The target is the molecular chaperone TorD from Eggerthellaceae.

Target sequence: MQTNSIDEQGVWQARAAMWELLAFSLRYPDAELADAVAGGEWADAAAEVANVLKGDSPQLGHFAEAPAPCHPECSAAGAESKDPLRRGGADDRPADELLHALRAEATRLFVGAPDAACSPYEGVWRAADDGVQALLFVNPHSMEVERFMRSCGLGRPEGTNEPLDHAATECELLQHLAMLEAGLAEPPGGLDPGALPGGSPAAAYASFLDDHARAWMPRFAERLAAESREPFYRAAAQLLGAFVS

Starting minibinder sequence: SVEYYRELFKKHDPYEPLLVIYFMASRALGRARARLAAAGGDDDELKEEIEELKELLEKIKERVQERLRERRARR

Predicted complex (target, then binder):
Amino acid sequence: MQTNSIDEQGVWQARAAMWELLAFSLRYPDAELADAVAGGEWADAAAEVANVLKGDSPQLGHFAEAPAPCHPECSAAGAESKDPLRRGGADDRPADELLHALRAEATRLFVGAPDAACSPYEGVWRAADDGVQALLFVNPHSMEVERFMRSCGLGRPEGTNEPLDHAATECELLQHLAMLEAGLAEPPGGLDPGALPGGSPAAAYASFLDDHARAWMPRFAERLAAESREPFYRAAAQLLGAFVS
Amino acid sequence: SVEYYRELFKKHDPYEPLLVIYFMASRALGRARARLAAAGGDDDELKEEIEELKELLEKIKERVQERLRERRARR
């Protein structure tokens, strides 16, 4: 049991780390992700962060013992954190081979031809709830996400027109707010945290989590775990689902 | 031990999960302090590890702040 004097800040640091890890996991895979998965670094990180957060999110207890890679015979969906020989999310394939596999799977899952197996956009999920056609960039909830990010002082990344309601981007917003609350990011230039939605980084974090992330990410995580053919995406999906529920 | 976290920082700076690396190194620092206390404060290797982890943590925190400033300059 950890009982140090930074328990509240430590939880906010762990939340920021978890959102960063999830954002890293859910954007288009690059060599850094493949190296982290193949080298066991991803699984180590997931286990350490989950261990701290399991008091707040008890389902993360399964990840404190690093998720096992899929063993074909033993792998029912959601199988074994019980294998001490594996550092959950680790993969025996060389990193170059893994990167190719992850990119092919990310394309199938998140982009698709003709359609994504598991759309990574909040607006798509929220439009289905309302019984309307899922048109990217015009969904009211996508526009709400964009307004919320602007109210937090965040704009579109690097001049792109990408929708801001992508799973990885919403993770990055929550990471940012957790960083501010944890004191890991001091606002340079006198940014007033009291101007954030709800009057503080913690309030803004809670508002976005409740109004946006929780409205779709549990279902997204469940679908991602069910649709994934790659053990990594299954592990990432299960981690997300445990964290956001 | 410290070299593991240095290599993670070098590998992932400036683009990828710096907060995760900060968090892991912070927990490693806590473990090193506990081991030093169990050794009665008499372990020069642990003392050196602790100082190196503190230095690394400050470097990572500085990079996190720099990334935030860069993000704001783009708005």

All structures and binding effects described here are computed predictions, not measurements.

## V20R

Problem: Would V20R loosen the binder's predicted grip?

Solution: Yes, sharply. The binder's V20, in helix 2, rests against target A17, L21 and A45. With arginine, no reliable pose emerges, suggesting that this nonpolar spot cannot accommodate a long side chain. The starting design remains the baseline.

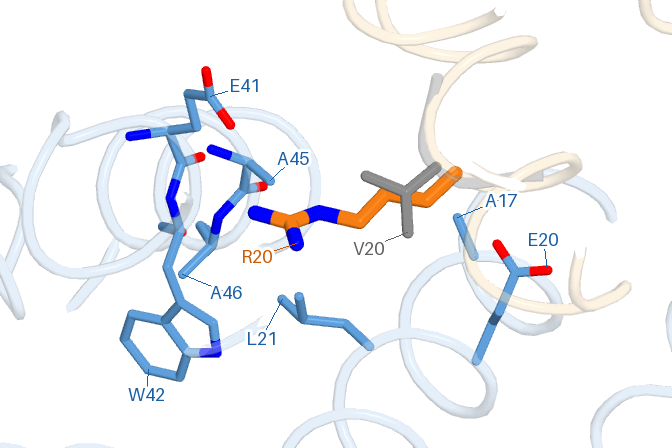
V20R overlaid on the earlier pose near target A17, L21 and A45, with the old side chain gray, the new one orange and target residues blue. The close-ups each come from a single predicted structure, whose polar contacts are dashed; the description keeps to bonds found in a majority of the models.

## R71A

Problem: What verdict does R71A earn?

Solution: Neutral; predicted binding is about flat. Neither arginine nor alanine at this helix 3 position holds a steady target contact, so there is apparently little to lose in this pose. The baseline stands.

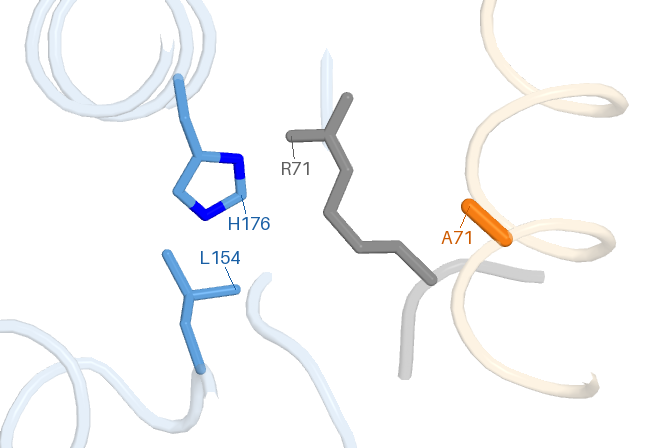
R71A near target L154 and H176.

## F23M

Problem: Does F23M leave binding unaffected?

Solution: No, predicted binding rises greatly. In helix 2, methionine keeps phenylalanine's packing against target A14, E48, V49 and V52 but leaves Q13 and A17. The pose shifts, and binder Y22 and S26 now engage target Q13. A slimmer, flexible side chain may let the helix settle better. This mutant becomes the baseline.

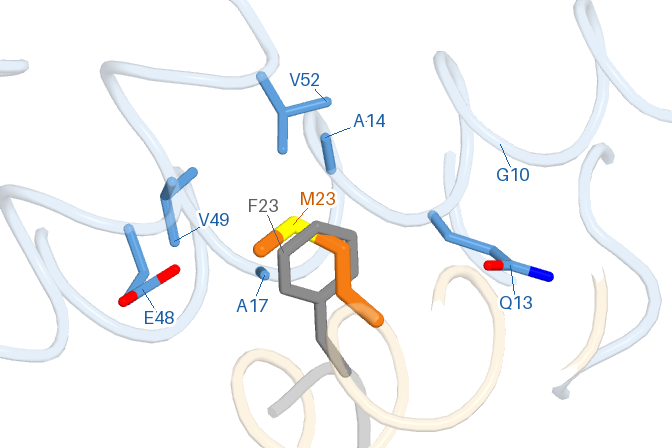
F23M among target Q13, A14, A17, E48, V49 and V52.

## E16L

Problem: Does E16L bind more tightly or more loosely than the baseline?

Solution: More loosely, by prediction. Binder E16, early in helix 2, lies against target F24 and forms a salt bridge with target R27. Leucine only grazes target E20 and E32, so losing both interactions is the likely cost. The substitution is dropped.

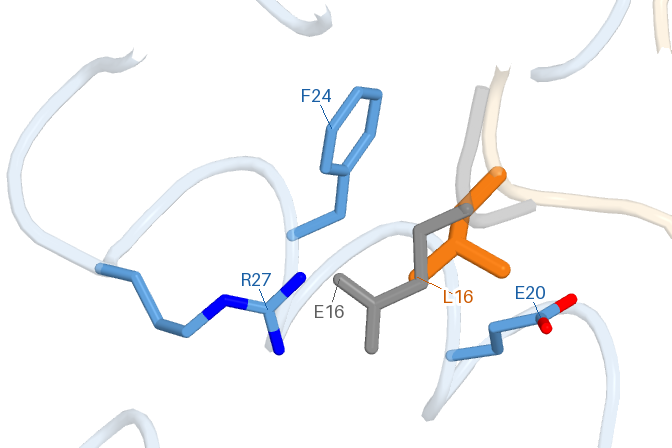
E16L near target E20, F24 and R27.

## V20L

Problem: Would the V20L mutant lose grip?

Solution: Yes, its predicted grip is far weaker. Binder V20 now sits against target A45 and V49, and leucine leaves no trustworthy pose. Since even a modestly larger nonpolar residue fares like arginine, size is the probable limit. Valine stays.

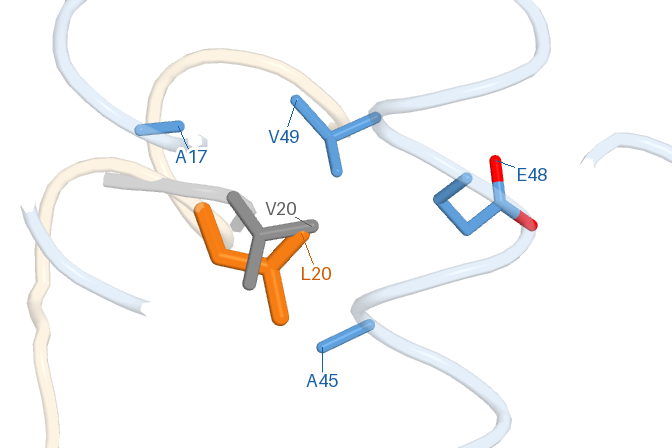
V20L near target A17, A45, E48 and V49.

## V64D

Problem: How would you judge V64D?

Solution: Unfavorable; computed binding goes down. Binder V64, in helix 3, touches target M179. Aspartate gives up that nonpolar contact and brings a negative charge near target E20, which probably repels it. The baseline is unchanged.

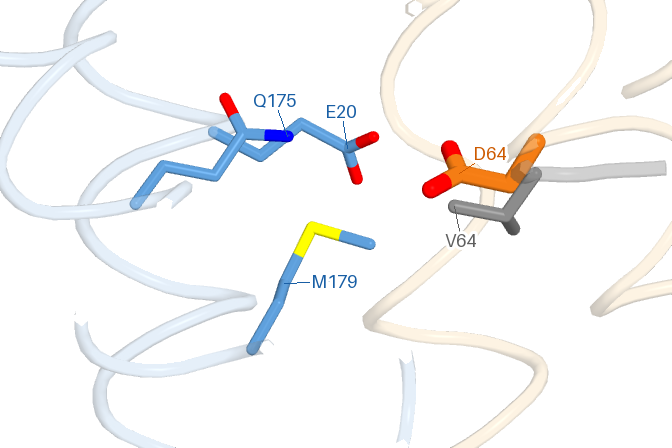
V64D near target E20, Q175 and M179.

## P14R

Problem: Is binding indifferent to P14R?

Solution: No, it is predicted to rise. Binder P14, in the loop before helix 2, scarcely reaches target E32. Arginine lies against E32 and forms salt bridges with both it and target E41, a plausible match of charge to an acidic patch. The pose shifts: binder K11 releases target E41, and binder Y15 moves to target E20, Q175 and M179. The baseline becomes F23M+P14R.

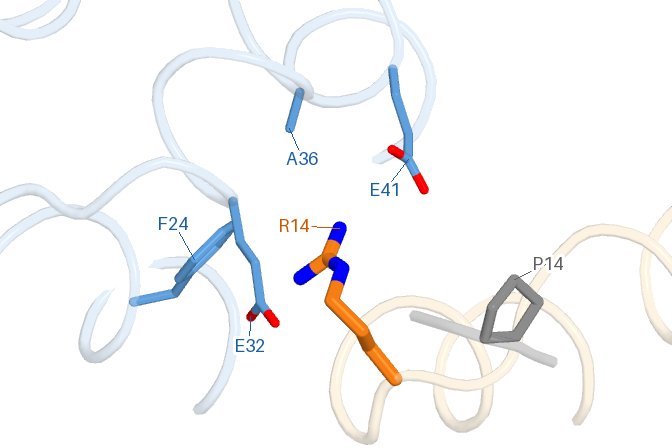
P14R near target F24, E32 and E41, with the old binder overlaid on the new pose.

## Y22L

Problem: Is Y22L a tighter or looser binder than the baseline?

Solution: Looser, as modelled. Binder Y22, in helix 2, packs against target Q13 and L184. Leucine holds no lasting contact, and the binder adopts a different pose. The ring's reach and breadth seem to matter, so tyrosine stays.

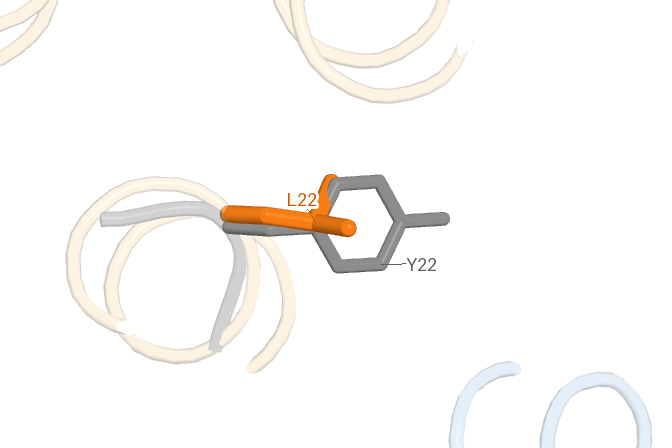
Y22L, with the old binder overlaid on the new pose and no target residue near enough to draw.

## M24R

Problem: Would M24R cost the binder grip?

Solution: Yes, the predicted loss is large. At this helix 2 position, both methionine and arginine lie against target E48, but no salt bridge forms. The pose shifts and binder R14 loses target E32 and E41, which may explain the drop. The baseline holds.

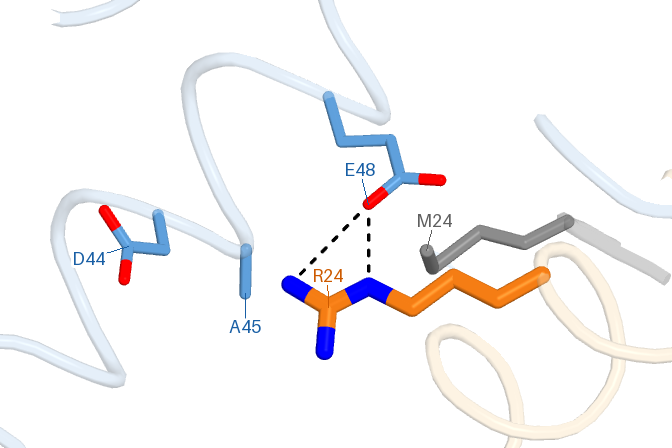
M24R near target D44, A45 and E48.

## Y15T

Problem: What is the verdict on Y15T?

Solution: Favorable; predicted binding goes up. Binder Y15, at the start of helix 2, touches target E20, Q175 and M179 and hydrogen-bonds to Q175. Threonine keeps only E20. Binder E16 gains packing on target F24, but binder R14 loses its salt bridge to target E32 and binder R72 loses hydrogen bonds. These contacts do not readily explain the gain. The baseline becomes F23M+P14R+Y15T.

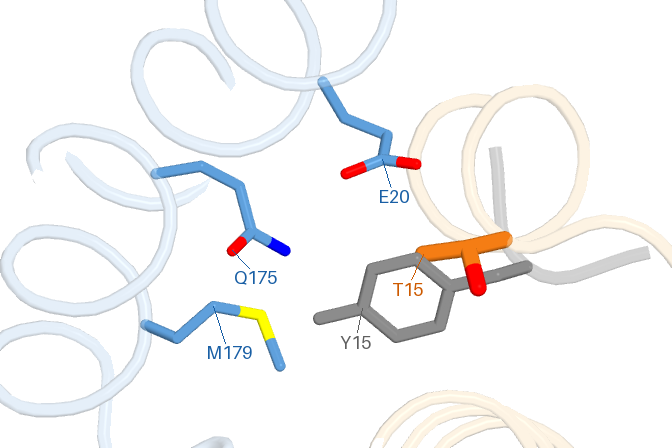
Y15T near target E20, Q175 and M179.

## R27F

Problem: Does binding stay the same with R27F?

Solution: No, it is expected to drop. The binder's R27, in helix 2, rests on target V52. Phenylalanine keeps that contact and adds target G10, so the contacts leave the decline unexplained. Arginine is retained.

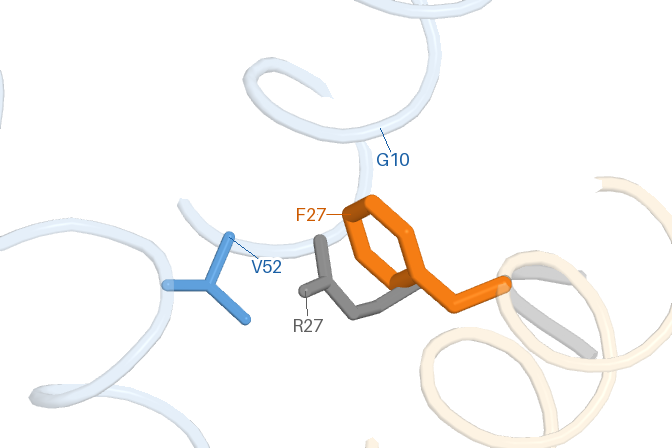
R27F near target G10 and V52.

## R71Q

Problem: Does R71Q tighten or loosen binding relative to the baseline?

Solution: It loosens predicted binding. Binder R71, idle in the starting design, now forms a salt bridge with target E20 and lies against target E172, despite the like charge of target R27 nearby. Neutral glutamine keeps no steady contact. The position apparently matters in the present pose, and the baseline keeps arginine.

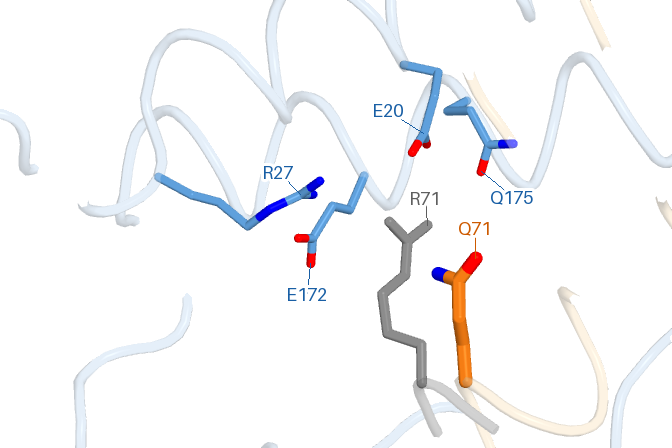
R71Q near target E20, R27 and E172.

## Y22S

Problem: Would the grip slacken with Y22S?

Solution: Yes, greatly, by prediction. Serine only brushes target Q13 and L184, which tyrosine packs against. New contacts from binder V64 and L68 to target M179 do not compensate. Together with Y22L, this suggests a need for a large ring. The baseline stands.

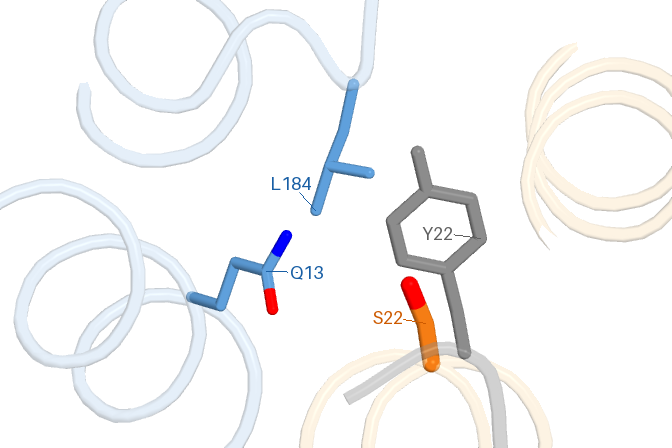
Y22S near target Q13 and L184.

## R14G

Problem: How does R14G rate?

Solution: Very unfavorably; computed binding falls steeply. Binder R14 lies against target F24 and E32 and pairs with target E41, whereas glycine hardly touches E32. Binder K11 takes over the E41 salt bridge, but binder T15, E16 and R71 lose contacts with target E20. Arginine seems to anchor the wider interface, and it stays.

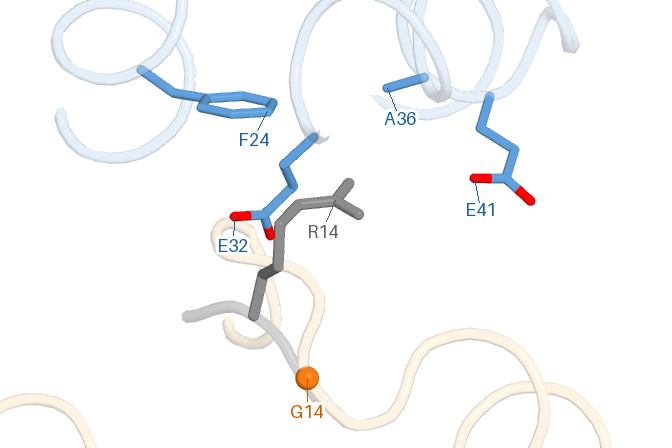
R14G near target F24, E32 and E41.

## R71L

Problem: Is it true that R71L leaves binding unaffected?

Solution: No, predicted binding drops heavily. Leucine loses the salt bridge to target E20 and the packing on target E172. A new hydrogen bond from binder T15 to E20 does not make up for them, probably because this acidic spot suits a positive charge. The baseline is kept.

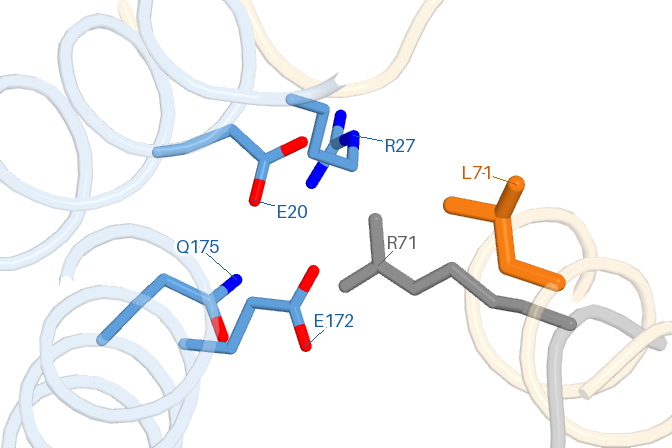
R71L near target E20, R27 and E172.

## L68V

Problem: Does L68V hold more tightly or more loosely than the baseline?

Solution: More loosely, in the prediction. Binder L68, in helix 3, only skims target Q175 and M179, while valine packs against M179. The contacts do not account for the loss, though valine generally favors helices less than leucine does. Leucine stays.

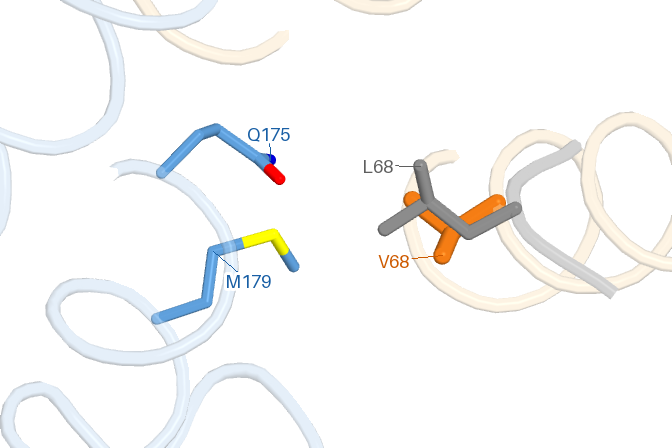
L68V near target Q175 and M179.

## R71H

Problem: Would R71H weaken the grip?

Solution: Yes, the modelled grip is much weaker. Histidine, shorter and mostly uncharged, loses the salt bridge to target E20 and just grazes target R27 and E172. As with glutamine and leucine, the likely shortfall is in charge and reach. The baseline is unchanged.

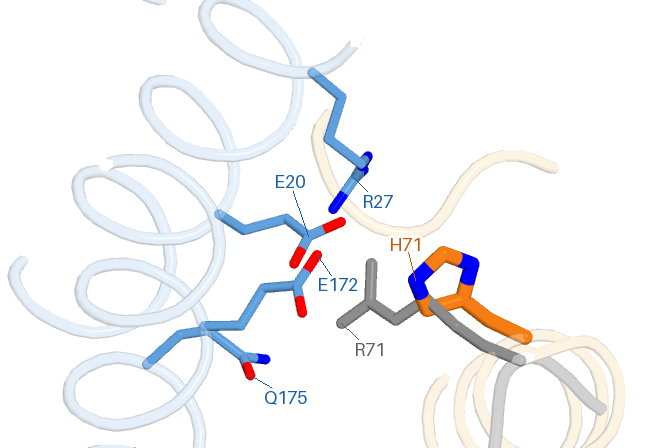
R71H near target E20, R27 and E172.

## What the target wants

The best design is P14R+Y15T+F23M, with a confidently modelled interface and predicted binding far better than the start.

Final sequence: SVEYYRELFKKHDRTEPLLVIYMMASRALGRARARLAAAGGDDDELKEEIEELKELLEKIKERVQERLRERRARR

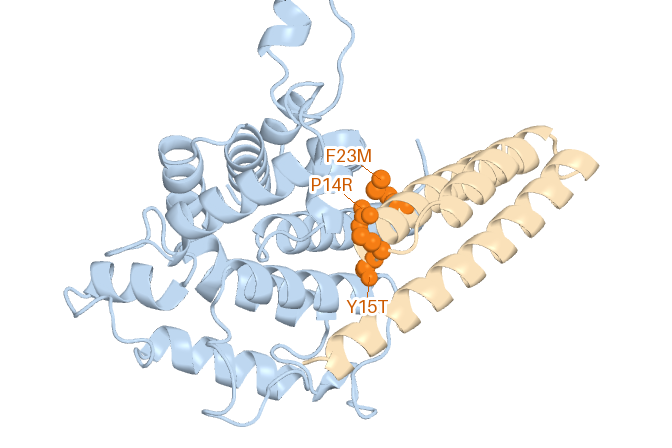
The final complex, with the target pale blue, the binder pale orange and side chains that differ from the start as orange spheres.

The predictions favor closely fitted packing along binder helix 2: small valine at 20, tyrosine at 22 against target Q13 and L184, and flexible methionine at 23 against target A14, E48, V49 and V52. They also prefer threonine to tyrosine at binder 15, and retention of binder E16, M24, R27, V64 and L68.

Around that packing, they favor long, positive side chains facing the target's acids: binder R14 at target E41 and E32, and, in the final pose, binder R71 at target E20 and E172.

They disfavor enlarging binder position 20, shrinking 22, removing either of those arginines, putting arginine at 24 or placing an acid at 64 near target E20. Added contacts alone do not assure better predicted binding, and a position that is idle in one pose can matter in another.